Editing a nanobody against a bacterial PIN domain protein

The target is a bacterial PIN domain-containing protein. The nanobody sits on a mostly helical site that mixes hydrophobic side chains with polar and charged ones. All structures and binding outcomes here come from prediction, and none has been measured.

Target sequence: MKSKSQRIILDTNLWISFLISKNYAQLDEIIFERKCTLIFSEELLNEFLEVIKRPKLRRFFSQEDTENLIETIEEYAEFIDVSSNVEICRDEKDNFLLSLSKDSNADFLLTGDQDLLVLEKFEKTNILKISQFLATQ

Starting nanobody: EVQLVESGGGLVQPGGSLRLSCVGSGRGINLYNMGWYRQAPGQEPEFLARILLLGDTNYADSVKGRFTISRDLAKSTVYLQMDYLKPEDTAVYYCNADRRRRGEEAWGQGTQVTVSS

Backbone model:
């Protein structure tokens, strides 16, 4: 039995996608079937809150659904205090995700962002799409 | 545990304006619904305004149109802009943070607002 918990970062767009689609099957697989450890931070949480408040997106979210997802994050995520300041990408958000990856010893960073995907790997962290991650095993 | 500190109170003439600030700290402070209350001597506390997690606002009828609540997540700060102040607005103003579903609540120590000539 190889039961080392994999340490997974999901980018903000994935969290938003779960809320919009109301389809949590991929998240449930990561948390409950594969028993991965989710990696989060206060900065990533604040980015999520800023995005869901945007006028074009606000109507897709209910207060209840948002609170349920946040409570799931709080229950199953390890929150990391980020001190690294990676400056590889032009987008500050992408550099923050790499800094979080480094400081949390993340195994995977799951994203659809091409600027991150082109790196394929950053230090110990493999960067790929959530569908690619879930296709393994 | 979250903590709240109000500021911006003071003495102002009728018809004037003040902006109160409430700086929050602690893990998850930006997940709280935030609000303002006031209490004058000998009276019960009065709800004034609330801003919810997703940005929706609610106001008491007594201040609607004169007071505006807003939030800056980056600074973990909630504001109460008070315009067209009247002597009856004189009170201690309190900031409140709550996550009702978790039974969590915090209050600031209050800031005095006095509307007088």
């Amino acid at each position: 039995m190889k039961s080392k918990s994999q340490r997974i970062i999901l980018d903000t767009n994935l969290w938003i996608s779960f809320l919009i689609s109301k389809n949590y099957a991929q998240l449930d697989e990561i948390i409950f079937e594969r028993k991965c450890t989710l990696i989060f931070s206060e900065e990533l949480l604040n980015e999520f809150l800023e995005v869901i408040k945007r006028p074009k997106l606000r109507r897709f979210f209910s207060q209840e659904d948002t609170e349920n997802l946040i409570e799931t994050i709080e229950e199953y995520a390890e929150f990391i205090d980020v001190s690294s300041n990676v400056e590889i990408c032009r987008d500050e958000k992408d550099n923050f995700l790499l800094s979080l990856s480094k400081d949390s010893n993340a195994d995977f960073l799951l994203t659809g962002d091409q600027d991150l995907l082109v790196l394929e790997k950053f230090e110990k962290t493999n960067i790929l799409k959530i569908s690619q991650f879930l296709a393994t095993q | 545990e979250v903590q709240l500190v109000e500021s911006g109170g003071g003495l102002v003439q009728p018809g004037g304006s003040l902006r109160l600030s409430c700086v929050g700290s602690g893990r998850g402070i930006n997940l709280y619904n935030m609000g303002w209350y006031r209490q004058a001597p000998g009276q019960e506390p009065e709800f004034l305004a609330r801003i919810l997690l997703l940005g929706d606002t609610n106001y008491a009828d007594s201040v609607k149109g004169r007071f505006t609540i807003s939030r800056d997540l980056a600074k973990s700060t909630v504001y109460l802009q008070m315009d067209y102040l009247k002597p009856e607005d004189t009170a201690v103003y309190y900031c409140n943070a709550d996550r009702r579903r978790r039974g969590e609540e915090a209050w600031g120590q209050g800031t005095q607002v006095t509307v007088s000539s």

Residues are numbered sequentially along each chain, not by an antibody scheme. Every edit is made in the nanobody, and each variant is compared with the working design, the best so far, which at first is the starting sequence.

The first variant is L52G+L53F, in CDR2, where Leu52 only grazes the target's Gln63 and Leu53 rests against its Leu49. Computed binding is about level, and the working design stays. Gly52 has no lasting contact, while Phe53 reaches target Thr66 and Glu67 as well as Leu49. The wider packing may add little, or the glycine may offset it.

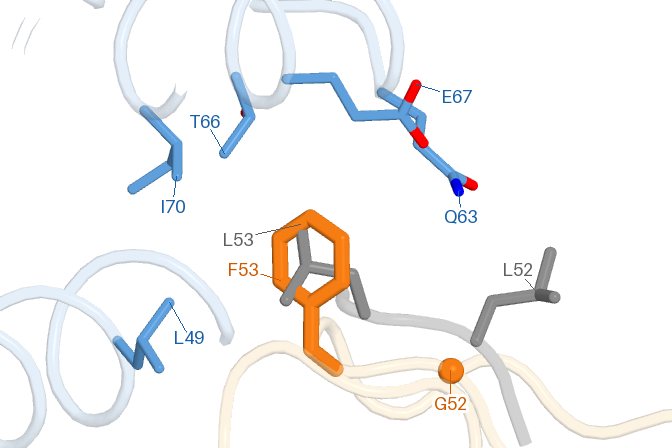
L52G+L53F near target Leu49, Gln63, Thr66 and Glu67, with old side chains gray, new ones orange and target residues blue. Here and below, any dashes link polar atoms that lie close in one sampled model; the text follows the consensus of the predictions, so the two can differ.

N30S+L54Y changes Asn30 in CDR1, which hydrogen-bonds to target Asn46, and Leu54, which nestles among target Ile52, Arg58, Phe61 and Thr66. The variant comes out behind in the prediction and is dropped. Ser30 keeps the hydrogen bond. Tyr54 makes a backbone hydrogen bond to target Arg58 and lies against Gln63 and Thr66, but leaves Ile52 and Phe61. Losing that hydrophobic fit is the likely cost.

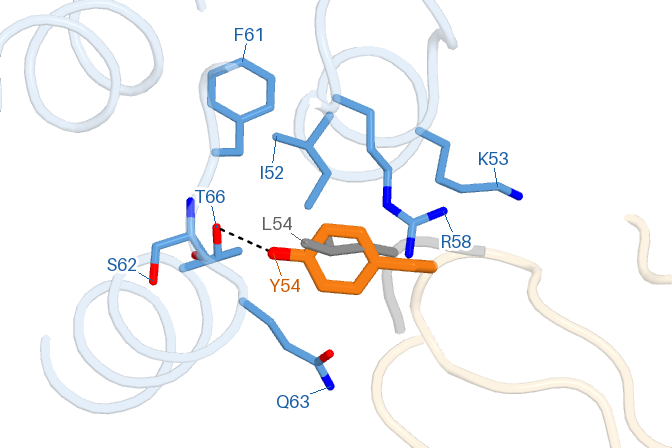
L54Y among target Ile52, Arg58, Phe61, Gln63 and Thr66.

N30S+N33G pairs the same edit opposite target Asn46 with one at Asn33, which brushes target Gln63. Computed binding goes down sharply, and neither edit is kept. The nanobody has no reliable placement, so new contacts cannot be read. Asn33's faint contact does not explain so large a fall, though glycine might loosen CDR1.

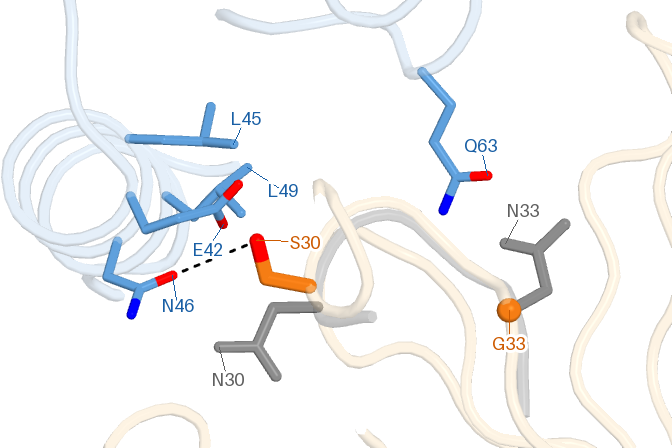
N30S+N33G with target Glu42, Asn46, Leu49 and Gln63.

In D56S+R102M, both original residues form salt bridges, Asp56 with target Arg58 and Arg102, in CDR3, with target Glu74. The prediction puts this variant far behind, and it is discarded. No dependable complex emerges. Removing complementary charges from separate loops plausibly explains the loss, but the share of each is unknown.

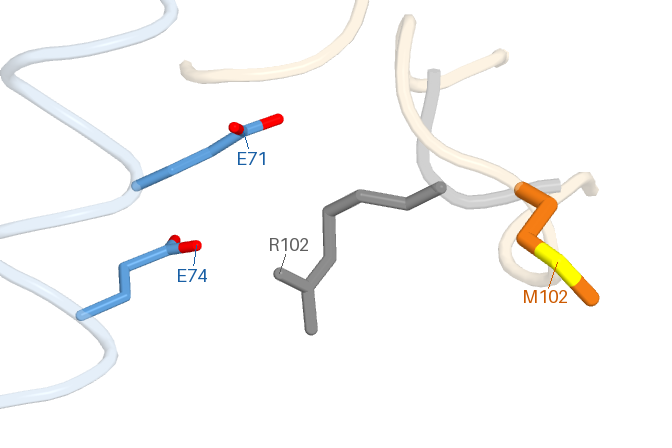
R102M beside target Glu71 and Glu74.

N30Y+R102N replaces the hydrogen-bond partner of target Asn46 and a salt-bridge partner of target Glu74. Computed binding goes down, so the working design stands. Tyr30 bonds to the backbone of target Glu42 and spreads over Glu42, Leu45, Asn46 and Leu49, while Asn102 finds no stable partner. The nanobody's Gly28 also loses its bond to target Glu42, and its framework Leu73 leaves target Glu50. The ring's packing apparently cannot repay these losses and the missing charge.

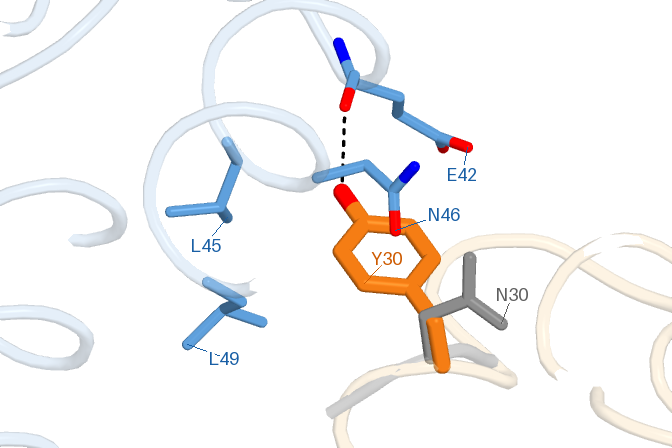
N30Y against target Glu42, Leu45, Asn46 and Leu49.

Next comes L31P+L53P. Leu31 sits against the target's Leu45 and Ile70, and Leu53 against its Leu49. This variant falls far behind in the prediction and is set aside. Its position on the target is uncertain. Proline restricts the backbone and lacks leucine's reach, so altered loop shape and lost hydrophobic contact could both contribute.

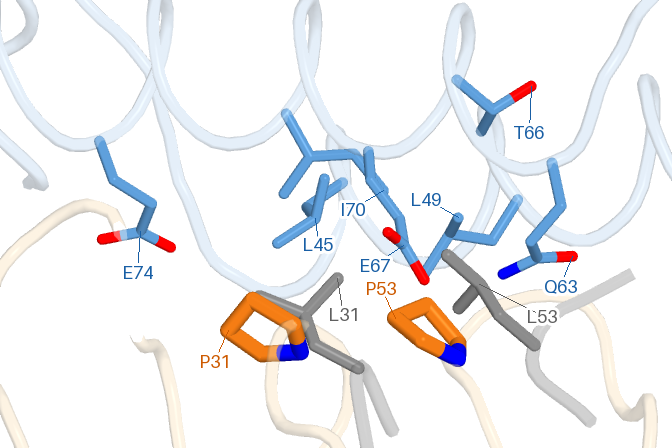
L31P+L53P near target Leu45, Leu49 and Ile70.

L54N+R99L edits the leucine lying by target Ile52 and Phe61, together with Arg99, which forms a salt bridge with target Glu74. There is a large drop in computed binding, and the edits are left behind. No convincing bound arrangement is found. A polar amide facing hydrophobic residues and a hydrocarbon facing a carboxylate both look like mismatches.

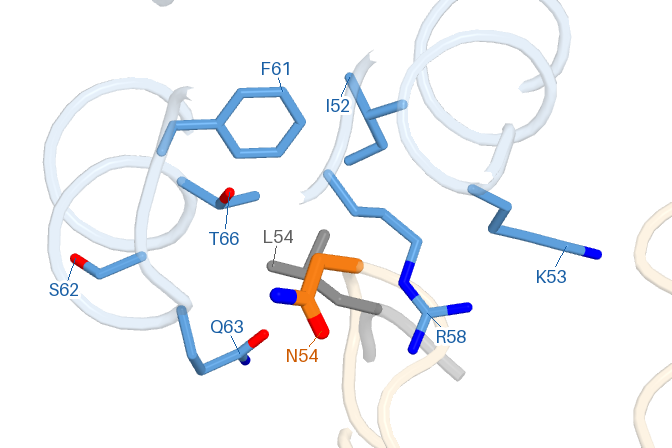
L54N among target Ile52, Arg58, Phe61 and Thr66.

G28L+N30S alters Gly28, whose backbone bonds to target Glu42, and Asn30, the partner of target Asn46. Computed binding hardly moves, and the working design is retained. Both hydrogen bonds survive, and Leu28 adds packing against target Glu42, Glu74 and Phe79, with no evident net benefit. Serine seems tolerable at 30, which casts suspicion on its earlier companions, L54Y and N33G.

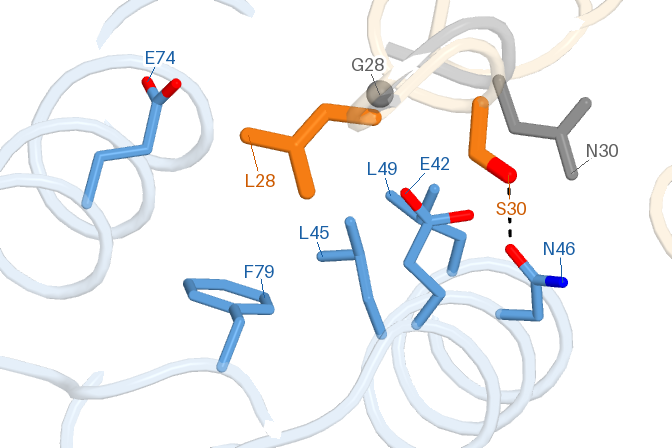
G28L+N30S with target Glu42, Asn46, Glu74 and Phe79.

L31G+R101N changes the leucine on target Leu45 and Ile70, along with Arg101 in CDR3. That arginine lies along target Glu67, forms salt bridges with Glu67 and Glu71, and hydrogen-bonds to Asn68. The variant comes out far behind in the prediction and is not kept. It cannot be placed with confidence, perhaps because a hydrophobic anchor and a charged one vanish together.

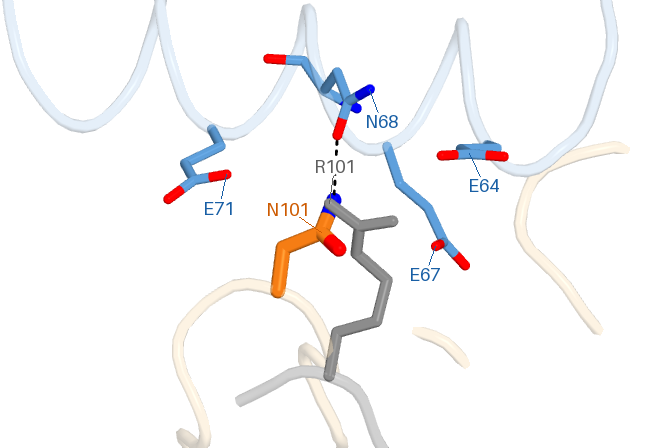
R101N facing target Glu64, Glu67, Asn68 and Glu71.

In L52Y+R101H, the old leucine skims target Gln63 and the old arginine engages target Glu67, Asn68 and Glu71. Computed binding goes down, leaving the working design in place. Tyr52 still only skims Gln63, and His101 holds just a hydrogen bond to Glu71. Histidine is shorter and mostly uncharged, so it probably serves this acidic patch less well.

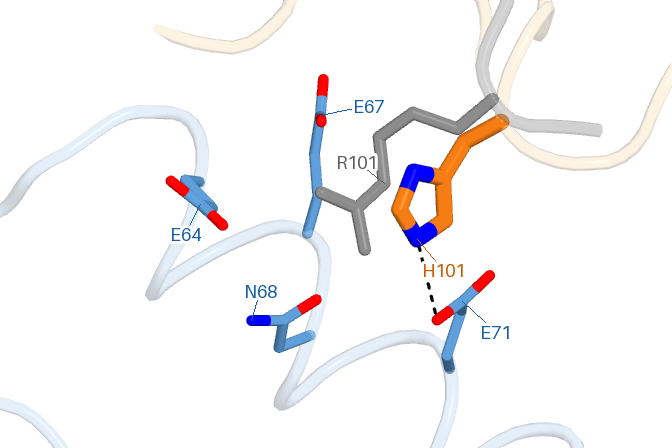
R101H facing target Glu64, Glu67, Asn68 and Glu71.

N30L+R101S swaps out the asparagine bonded to target Asn46 and the arginine paired with target Glu67 and Glu71. Computed binding goes down steeply, and the variant is rejected. There is no trustworthy complex to inspect. Leucine's side chain cannot hydrogen-bond and serine cannot form a salt bridge, so either edit could be responsible.

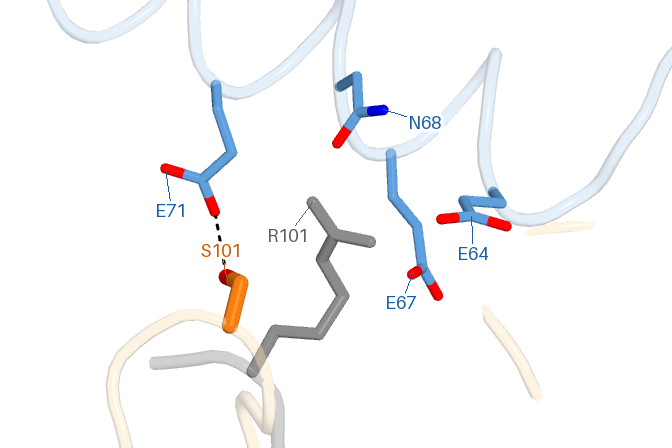
R101S facing target Glu64, Glu67, Asn68 and Glu71.

L52S+N58T changes Leu52, in glancing contact with target Gln63, and the nanobody's Asn58, which has no persistent partner on the target. The variant comes out ahead in the prediction and becomes the working design. Ser52 hydrogen-bonds to Gln63, and neighboring Leu53 shifts from target Leu49 to Gln63, while Thr58 remains unengaged. A small hydroxyl group may suit the glutamine's amide better than leucine, glycine or bulky tyrosine does, although an indirect effect of Thr58 cannot be excluded.

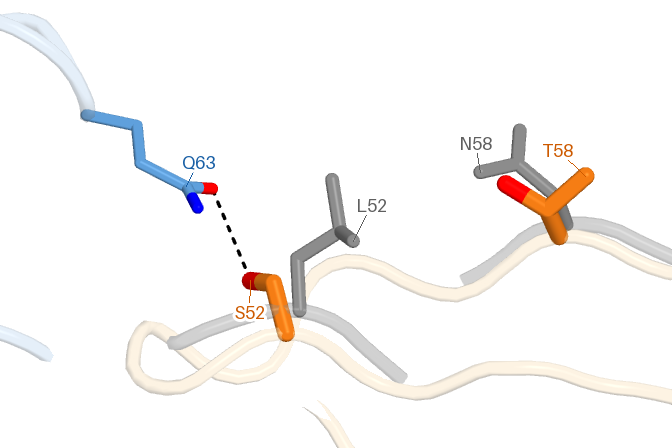
L52S+N58T with target Gln63.

On this background, L31V+E104L edits the leucine touching target Leu45 and Ile70, and Glu104 in CDR3, which makes no regular target contact. Computed binding goes up, and both edits join the working design. Val31 keeps the same partners, Leu104 has no settled contact, and the nanobody's Arg102 now leans on target Glu71. Valine may fit more neatly, or removing a negative charge may help CDR3 approach an acidic surface. This variant cannot separate the two.

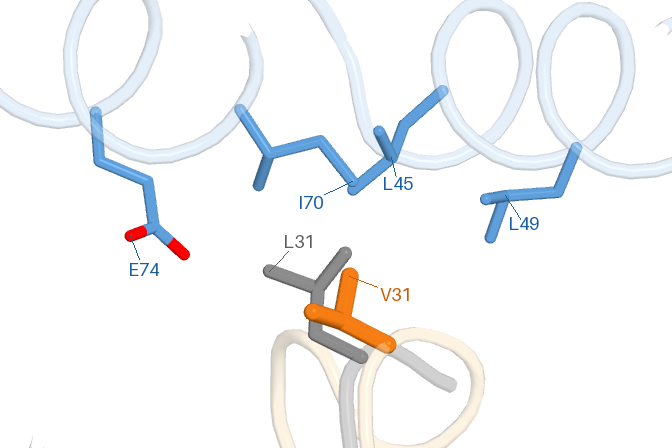
L31V near target Leu45, Leu49, Ile70 and Glu74.

V31M+R101N replaces that valine, on target Leu45 and Ile70, and the arginine that engages target Glu67, Asn68 and Glu71. The prediction places it far behind, so the working design holds. Met31 keeps valine's partners and adds target Glu74. Asn101 touches Glu67 and hydrogen-bonds to Glu71, but the salt bridges are gone, as is one between the nanobody's Arg27 and target Asp81. Lost charge pairing is the likeliest cause, since every variant replacing Arg101 does worse, though always alongside another edit.

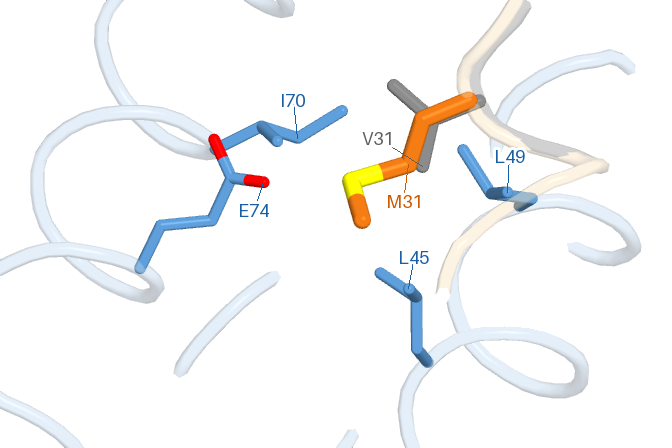
V31M near target Leu45, Leu49, Ile70 and Glu74.

L54P+D56N acts on Leu54, now surrounded by target Ile52, Arg58, Phe61, Gln63 and Thr66, and on Asp56, the salt-bridge partner of that Arg58. Computed binding goes down, and the edits are not adopted. Pro54 retains Ile52, Arg58 and Phe61 but misses Gln63 and Thr66, and Asn56 scarcely reaches Arg58. The nanobody's Asn33 and Leu53 also lose their contacts with Gln63. The neutralized charge and a reshaped CDR2 may both matter.

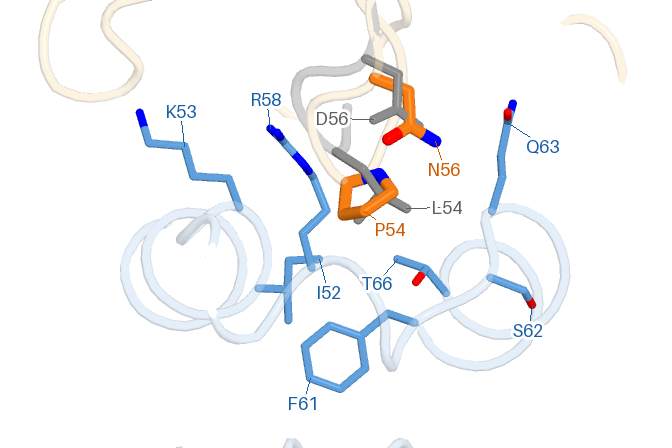
L54P+D56N among target Ile52, Arg58, Phe61, Gln63 and Thr66.

The best design overall carries L31V+L52S+N58T+E104L. It comes out far ahead of the starting nanobody in the prediction, with moderate confidence in its modelled interface.

Final nanobody: EVQLVESGGGLVQPGGSLRLSCVGSGRGINVYNMGWYRQAPGQEPEFLARISLLGDTTYADSVKGRFTISRDLAKSTVYLQMDYLKPEDTAVYYCNADRRRRGLEAWGQGTQVTVSS

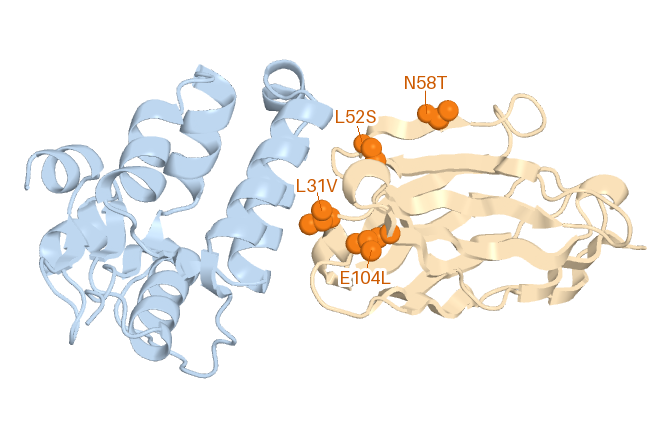
The whole final complex, with the target pale blue, the nanobody pale orange and side chains that differ from the start as orange spheres.

Against this target, the predictions favor a positively charged CDR3, with Arg99, Arg101 and Arg102 facing the target's Glu67, Glu71 and Glu74. The evidence is strongest for Arg101. Elsewhere, the nanobody's Asp56 and Arg27 supply the opposite charges for target Arg58 and Asp81. Aliphatic side chains suit the hydrophobic patches: valine or leucine at 31 for target Leu45 and Ile70, leucine at 54 for target Ile52 and Phe61, and the unedited framework Leu73 by target Leu49. Small polar side chains suit the target's amides, with asparagine or serine at 30 for Asn46, and Asn33 and Ser52 for Gln63.

Because all edits come in pairs, what to avoid is also an inference. The predictions disfavor neutralizing the salt-bridging residues, putting proline into the contact loops, placing glycine at 31 or 33, and trading Leu54 for a polar or bulky aromatic residue. Larger side chains at 28, 30, 31 and 53 touch more of the target, yet none of those variants raises computed binding. Matching each patch in charge, polarity and size appears to count for more than covering extra surface.